# Substitutions in a nanobody against hemolysin expression modulating protein

Target, bacterial hemolysin expression modulating protein: MLKSPKAESNLREVYLLKFRKCSTTETLDKVFERILDKLNDEGGAINEITSLNGAYDHRRAEIYMKKIYDKIPASVWSLIPDDI

Starting nanobody: QVQLQESGGGLVQPGSSLRLSCAASGFTFRSYWMHWVRQAPGKGPEWVSIISSDRDVTNYATSVKGRFSISRDNPSKTLYLQMNSLRPEDSAVYYCARFARGAYDGNLLKNLDYRGQGTQVTVSS

In silico complex, binder last:
Amino acid sequence: MLKSPKAESNLREVYLLKFRKCSTTETLDKVFERILDKLNDEGGAINEITSLNGAYDHRRAEIYMKKIYDKIPASVWSLIPDDI
Amino acid sequence: QVQLQESGGGLVQPGSSLRLSCAASGFTFRSYWMHWVRQAPGKGPEWVSIISSDRDVTNYATSVKGRFSISRDNPSKTLYLQMNSLRPEDSAVYYCARFARGAYDGNLLKNLDYRGQGTQVTVSS
Repeated sequence: MLKSPKAESNLREVYLLKFRKCSTTETLDKVFERILDKLNDEGGAINEITSLNGAYDHRRAEIYMKKIYDKIPASVWSLIPDDI
Repeated sequence: QVQLQESGGGLVQPGSSLRLSCAASGFTFRSYWMHWVRQAPGKGPEWVSIISSDRDVTNYATSVKGRFSISRDNPSKTLYLQMNSLRPEDSAVYYCARFARGAYDGNLLKNLDYRGQGTQVTVSS
């Protein structure tokens, strides 16, 4: 079941705002990996990893489509290549 | 079609080692994060380990850290779990699983889009 608590929704949104400073997948990947490495070193909770990953995938789709989305439509996910 | 097939489970005594394998096909294996999860009788699924697509990042549940080692071979599309110093509480069905693009649910099972049939690991004296 999707979680609706404001705190977890806000965490994904905080990461998305950070990722929106990236305009290329190359930069986005580096920022994502640095944050993830830090979470790993600090024993980050699985919900932090999923929020981070969800925001990363969202921004990656925005960069590919050259468009900002509030919510990525299901049809757009099918257009995003597995590799970049 | 996406397929994941686990193997290498068995019945072993405490302190033993096992190596699990997961053969992947039907998708670009090297571009996906991969997980091991396990499920013991009467319990919910438990996350065990994660490995990034480029192998640079690995992480483990506290209960297995230092004993288990995740690895992958991207050319052969195979995921591995080396399990050392096995304990009775490690007994479970072990699944390899693929992390779905864009998923962020707090329930990890909703973030995994494919898993295999599992391989049984039983540790008893």

The site spans helices and loops of the target. At the start, the binder's CDR1 loop meets the acidic target residues D82 and D83, CDR2 rests against target L36 and N40, and CDR3 reaches target R12, I46, N53 and D57. Numbering is sequential along each chain, not by an antibody scheme, and substitutions are always in the binder. Every structure and outcome here is computed, and none is measured.

## Trial 1: T28N + K110W

Problem: Assume T28N + K110W is introduced. Is binding predicted to drop?

Solution: Yes, it is predicted to drop, so the starting design remains the baseline, the best design so far. Binder T28 originally rests against target D82, while binder K110 has no stable contact. The variant cannot be placed reliably, which leaves the cause open.

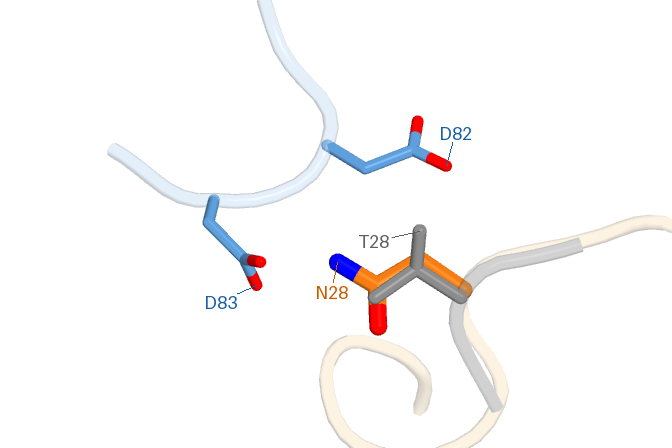
T28N is overlaid on the baseline pose, with the old side chain gray, the new one orange, and target D82 and D83 blue. In every panel, a dashed line is a polar contact in that particular model; only those that persist from model to model count as bonds in the text.

## Trial 2: D54K + F99E

Problem: Is the predicted effect of D54K + F99E on affinity enhancing, neutral or detrimental?

Solution: Strongly enhancing, and both substitutions enter the baseline. In CDR2, D54 has no lasting partner, whereas K54 forms a salt bridge with target E33. In CDR3, F99 lies against target T50 and N53, whereas E99 hydrogen-bonds to that asparagine. Binder G102 and Y104 also gain hydrogen bonds to target R12 and H58, respectively. Better matching of charge and polarity probably helps, though neither substitution is isolated.

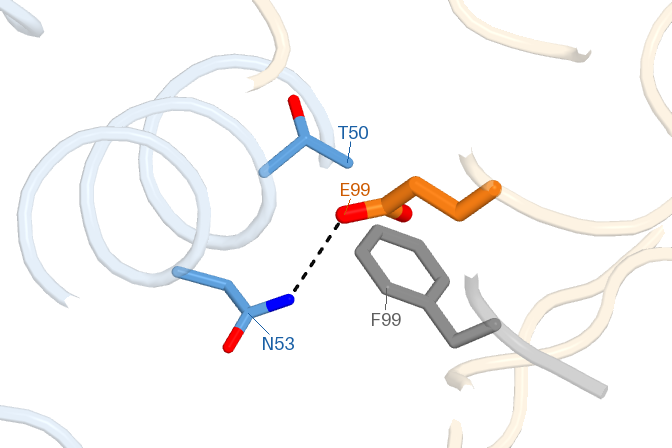
F99E is shown beside target T50 and N53.

## Trial 3: E99Q

Problem: What is your verdict on E99Q for predicted binding: a help, a hindrance or neither?

Solution: A hindrance, so E99 stays. Glutamine only grazes target N53, where glutamate makes a hydrogen bond, and the bonds from binder G102 and Y104 to target R12 and H58 disappear. The two side chains are similar in size, suggesting that the carboxylate helps seat CDR3.

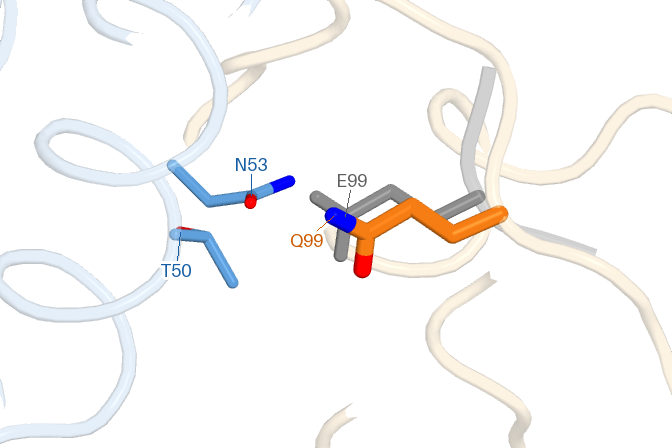
E99Q is shown beside target T50 and N53.

## Trial 4: Y104D + D105S

Problem: Good or bad for predicted binding: Y104D + D105S?

Solution: Good, and both are carried forward. In CDR3, Y104 touches target R12, H58, K71 and W77 and hydrogen-bonds to target H58 and the I72 backbone. D104 keeps the contact with target R12 and forms a salt bridge with target K71. An acid plausibly suits these basic neighbours better than a ring does. Binder position 105 has no stable contact either way, but may contribute indirectly.

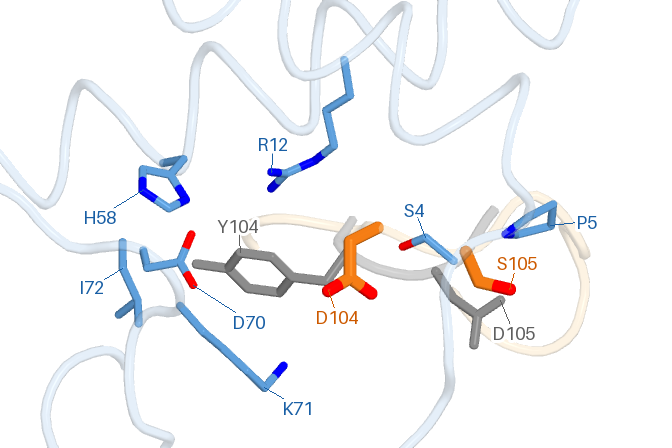
Y104D + D105S is shown with target R12, H58, K71 and I72.

## Trial 5: A103E + S105I

Problem: Suppose A103E + S105I is made. Is binding expected to fall?

Solution: Yes, it is expected to fall sharply, and the baseline stands. Binder A103 hydrogen-bonds to target R12 through its backbone, while binder S105 has no steady partner. Larger side chains might disturb this stretch of CDR3, but the variant's pose is too uncertain to tell.

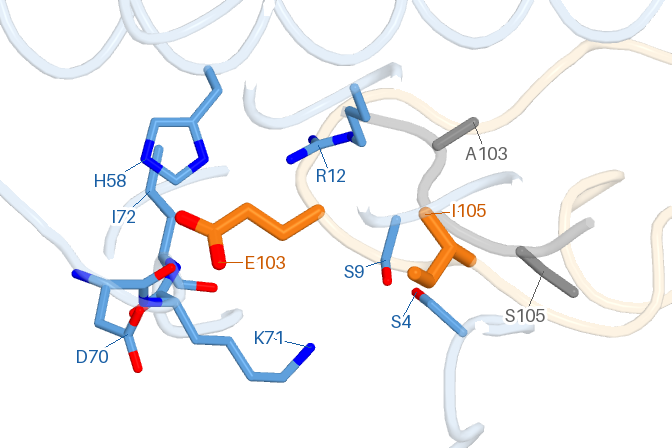
A103E + S105I is overlaid on the baseline pose near target R12, H58 and K71.

## Trial 6: S31H + W33M

Problem: How would you classify S31H + W33M for modelled affinity: enhancing, neutral or detrimental?

Solution: About neutral, and neither is kept. In CDR1, H31 retains serine's bond to the target D82 backbone, adds one to target R60 and touches target D83 and I84. M33 trades tryptophan's contact with target L36 for target T50 and loses its hydrogen bond to target N53. Binder R30 loses its salt bridge and binder E99 its hydrogen bond, so gains and losses may cancel.

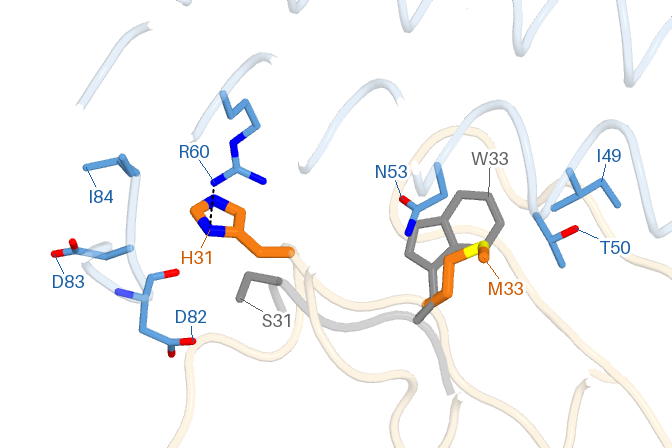
S31H + W33M is shown with target I49, N53, R60 and D82.

## Trial 7: S31T + V57F

Problem: Is S31T + V57F predicted to help binding, hinder it or do neither?

Solution: It is predicted to hinder it greatly, and the baseline holds. T31 preserves the bond to the target D82 backbone. In CDR2, F57 adds target I46 and I49 to valine's contacts with target L36 and N40. However, binder D56 now approaches the like-charged target D37, and binder N59 loses its bond to the target G44 backbone. The bulkier ring may displace CDR2.

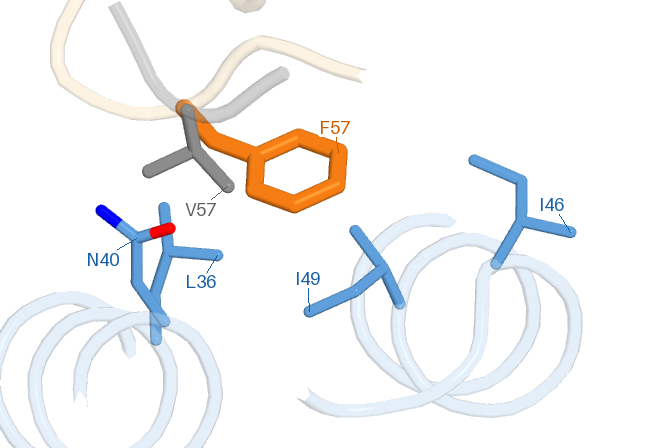
V57F is shown with target L36, N40, I46 and I49.

## Trial 8: E99F + S105D

Problem: Is E99F + S105D good or bad for computed binding?

Solution: Very bad, so neither reversion is kept. Phenylalanine cannot reproduce the side-chain hydrogen bond from binder E99 to target N53, and binder S105 has no stable contact to lose. Position 99 is the natural suspect, but no dependable pose confirms it.

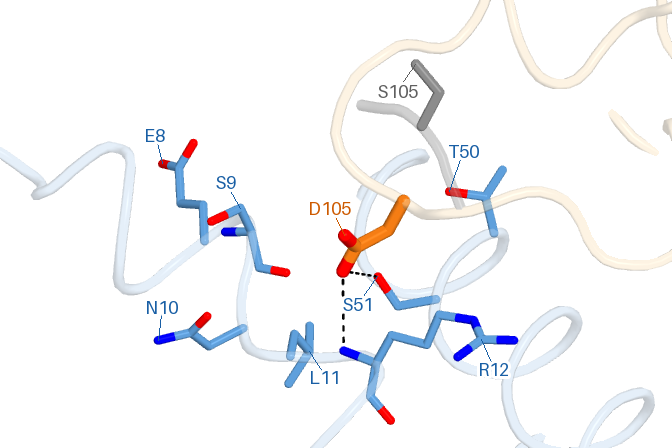
S105D is shown with target E8, S9 and R12.

## Trial 9: T28D + D104Y

Problem: Assume T28D + D104Y is introduced. Is binding predicted to weaken?

Solution: Yes, it is predicted to weaken greatly, and the baseline is unchanged. D28 still touches target D82, but now sets one negative charge beside another. Y104 contacts target R12 and K71 without aspartate's salt bridge, and binder R30 loses its bridge to target D83. Both substitutions plausibly worsen the charge match.

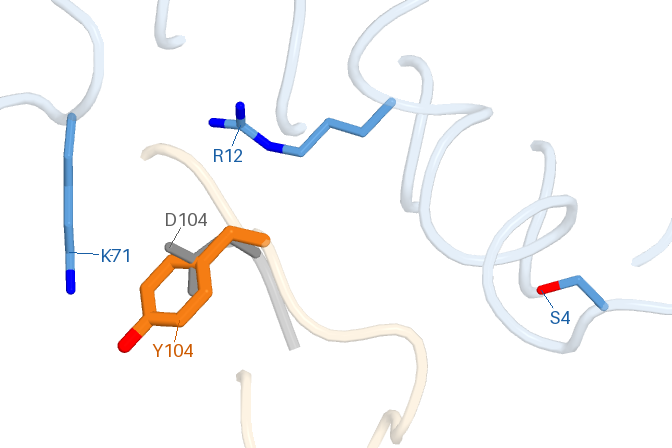
D104Y is shown with target S4, R12 and K71.

## Trial 10: D104Y + K110A

Problem: Enhancing, neutral or detrimental: what is the predicted effect of D104Y + K110A on affinity?

Solution: Strongly detrimental, and the pair is dropped. Y104 regains hydrogen bonds to target H58 and the I72 backbone but gives up the salt bridge with target K71. Binder W33 and N59 also lose hydrogen bonds. Binder position 110 makes no lasting contact either way, so the missing acid is the likelier cause.

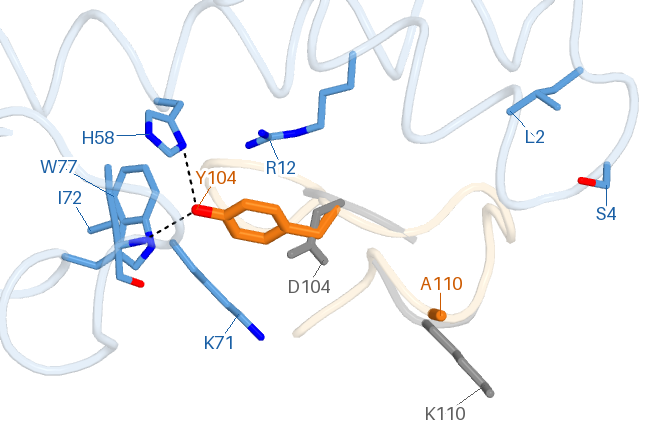
D104Y + K110A is shown with target R12, H58, K71 and I72.

## Trial 11: R30S

Problem: Would you call R30S a help, a hindrance or neither for predicted binding?

Solution: Neither, really, and R30 stays. Serine gives up the salt bridge with target D83, while the backbone of binder T28 gains a bond to target D82. The bridge appears dispensable, or its loss is offset.

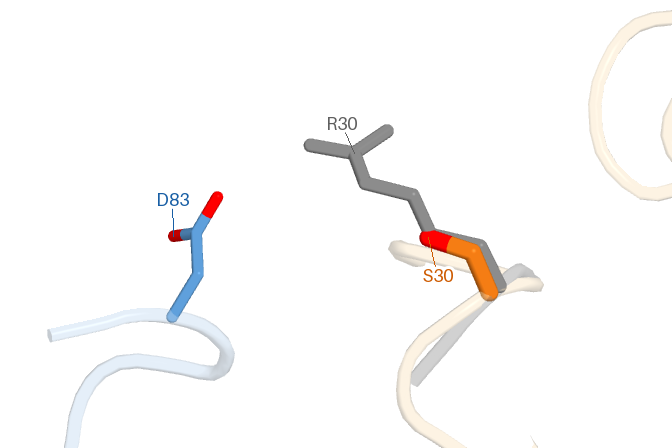
R30S is shown beside target D83.

## Trial 12: W33H + E99A

Problem: Good or bad for modelled binding: W33H + E99A?

Solution: Very bad, and the baseline stands. Binder W33 and E99 both hydrogen-bond to target N53, and the tryptophan also covers target L36 and I49. Shrinking both may leave this helical surface unsupported, although the variant has no reliable placement to inspect.

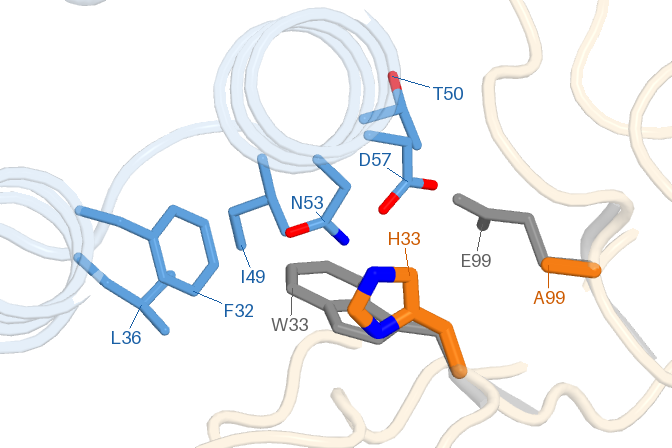
W33H + E99A is shown with target F32, L36, I49 and N53.

## Trial 13: Y32Q + V57I

Problem: With Y32Q + V57I in place, is binding predicted to drop?

Solution: Yes, it is predicted to drop steeply, so neither is kept. In CDR1, Y32 lies against target D82 and hydrogen-bonds to it, whereas Q32 scarcely reaches it. I57 adds a contact with target I49, but binder D56 nears target D37 and binder N59 loses its hydrogen bond, just as with F57. Either substitution could be responsible.

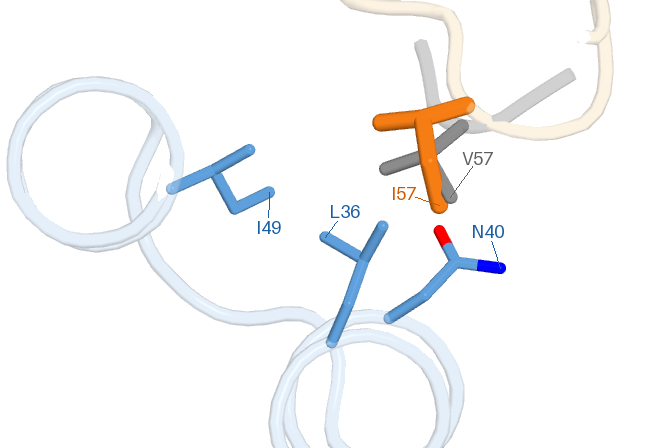
V57I is shown with target L36, N40 and I49.

## Trial 14: Y32H + S105L

Problem: Does Y32H + S105L count as enhancing, neutral or detrimental for computed affinity?

Solution: Strongly detrimental, and the baseline holds. H32 only brushes target D82, losing tyrosine's hydrogen bond, and binder R101 gains a bridge to target D57 but nears the like-charged target R60. L105, like serine, finds no steady partner. Tyrosine's reach probably matters, though it is not tested alone.

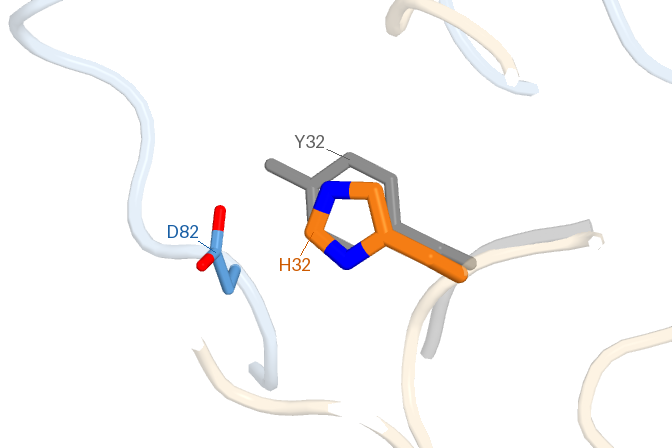
Y32H is shown beside target D82.

## Trial 15: R30G + R101W

Problem: What is your verdict on R30G + R101W for expected binding: help, hindrance or neither?

Solution: A large hindrance, so both arginines stay. In CDR3, R101 rests on target W77 and holds target D82 by a salt bridge and a bond to its backbone. The variant's pose is uncertain. Since R30S loses the bridge to target D83 with little effect, suspicion falls on R101W, though glycine could also loosen CDR1.

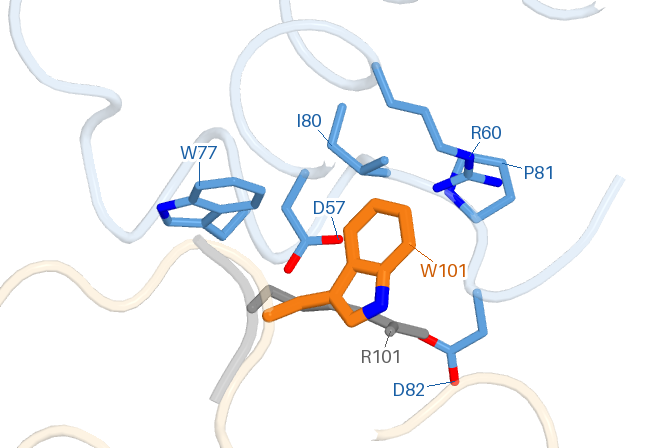
R101W is overlaid on the baseline pose near target D57, R60, W77 and D82.

## Trial 16: W33N + L108M

Problem: Is W33N + L108M good or bad for predicted binding?

Solution: Neither good nor bad, and the baseline remains. N33 gives up tryptophan's packing against target L36 and I49 and hardly meets target N53. In CDR3, M108 keeps leucine's contacts with target I46 and T50. New packing of binder K54 against target F32 and E33 may compensate, but the contacts do not fully explain the tolerance.

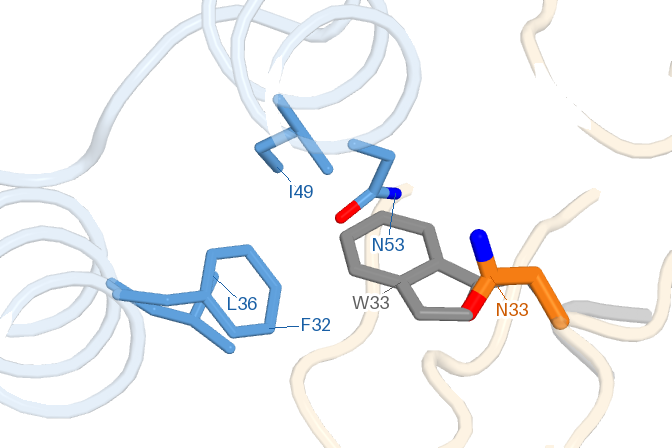
W33N is shown with target F32, L36, I49 and N53.

## Trial 17: E99F + D104Y

Problem: Suppose E99F + D104Y is introduced. Is binding expected to decline?

Solution: Yes, it is expected to decline sharply, so both acids stay. F99 touches target T50 instead of bonding to target N53, and Y104 meets target R12 without bridging to target K71. Binder G102 also loses its backbone bond to target R12. This fits the inference that the two acids help position CDR3.

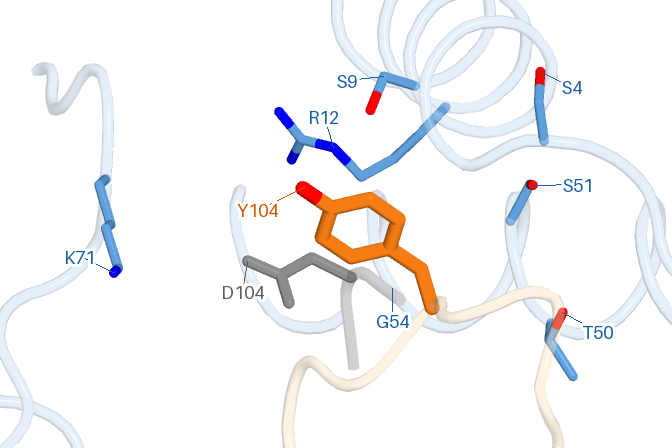
D104Y is shown with target S4, R12 and K71.

## Trial 18: W33F

Problem: Is W33F predicted to be enhancing, neutral or detrimental for affinity?

Solution: Enhancing, and it joins the baseline. Phenylalanine keeps the packing against target I49 and N53 and exchanges target L36 for target F32, while giving up tryptophan's hydrogen bond. The backbone of binder R55 gains a bond to target N40. The smaller aromatic ring may fit this largely hydrophobic patch better and let CDR2 settle.

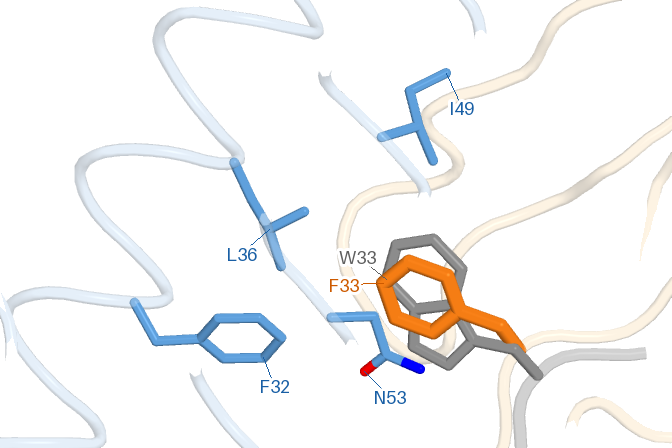
W33F is shown with target F32, L36, I49 and N53.

## The best design: W33F + D54K + F99E + Y104D + D105S

The best design overall is predicted to bind far better than the start, with a confidently modelled interface.

Final sequence: QVQLQESGGGLVQPGSSLRLSCAASGFTFRSYFMHWVRQAPGKGPEWVSIISSKRDVTNYATSVKGRFSISRDNPSKTLYLQMNSLRPEDSAVYYCAREARGADSGNLLKNLDYRGQGTQVTVSS

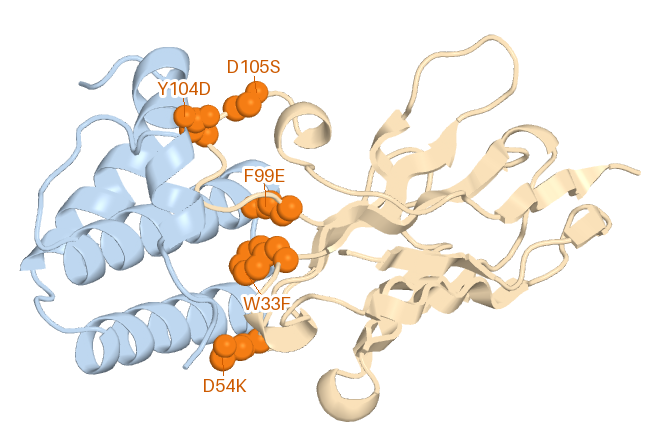
The final complex has the target pale blue, the binder pale orange and the side chains that differ from the start as orange spheres.

## What this target wants from a binder

In CDR3, the predictions favor glutamate at 99 facing target N53, aspartate at 104 beside target R12 and K71, and arginine at 101 bridging target D57 and D82. The backbone of binder G102 and A103 holds target R12.

In CDR1, they favor tyrosine at 32 reaching target D82, and phenylalanine at 33 against target F32, I49 and N53. In CDR2, they favor basic K54 and R55 by the target's acidic E33 and D37, and a compact valine at 57 against target L36 and N40. Of these preferences, only those at binder positions 33 and 99 rest on single substitutions.

The predictions tolerate serine at binder position 30. They argue against removing the acids at binder 99 and 104, replacing binder Y32 or R101, enlarging binder V57 or A103, or putting an acid at binder 28 beside target D82.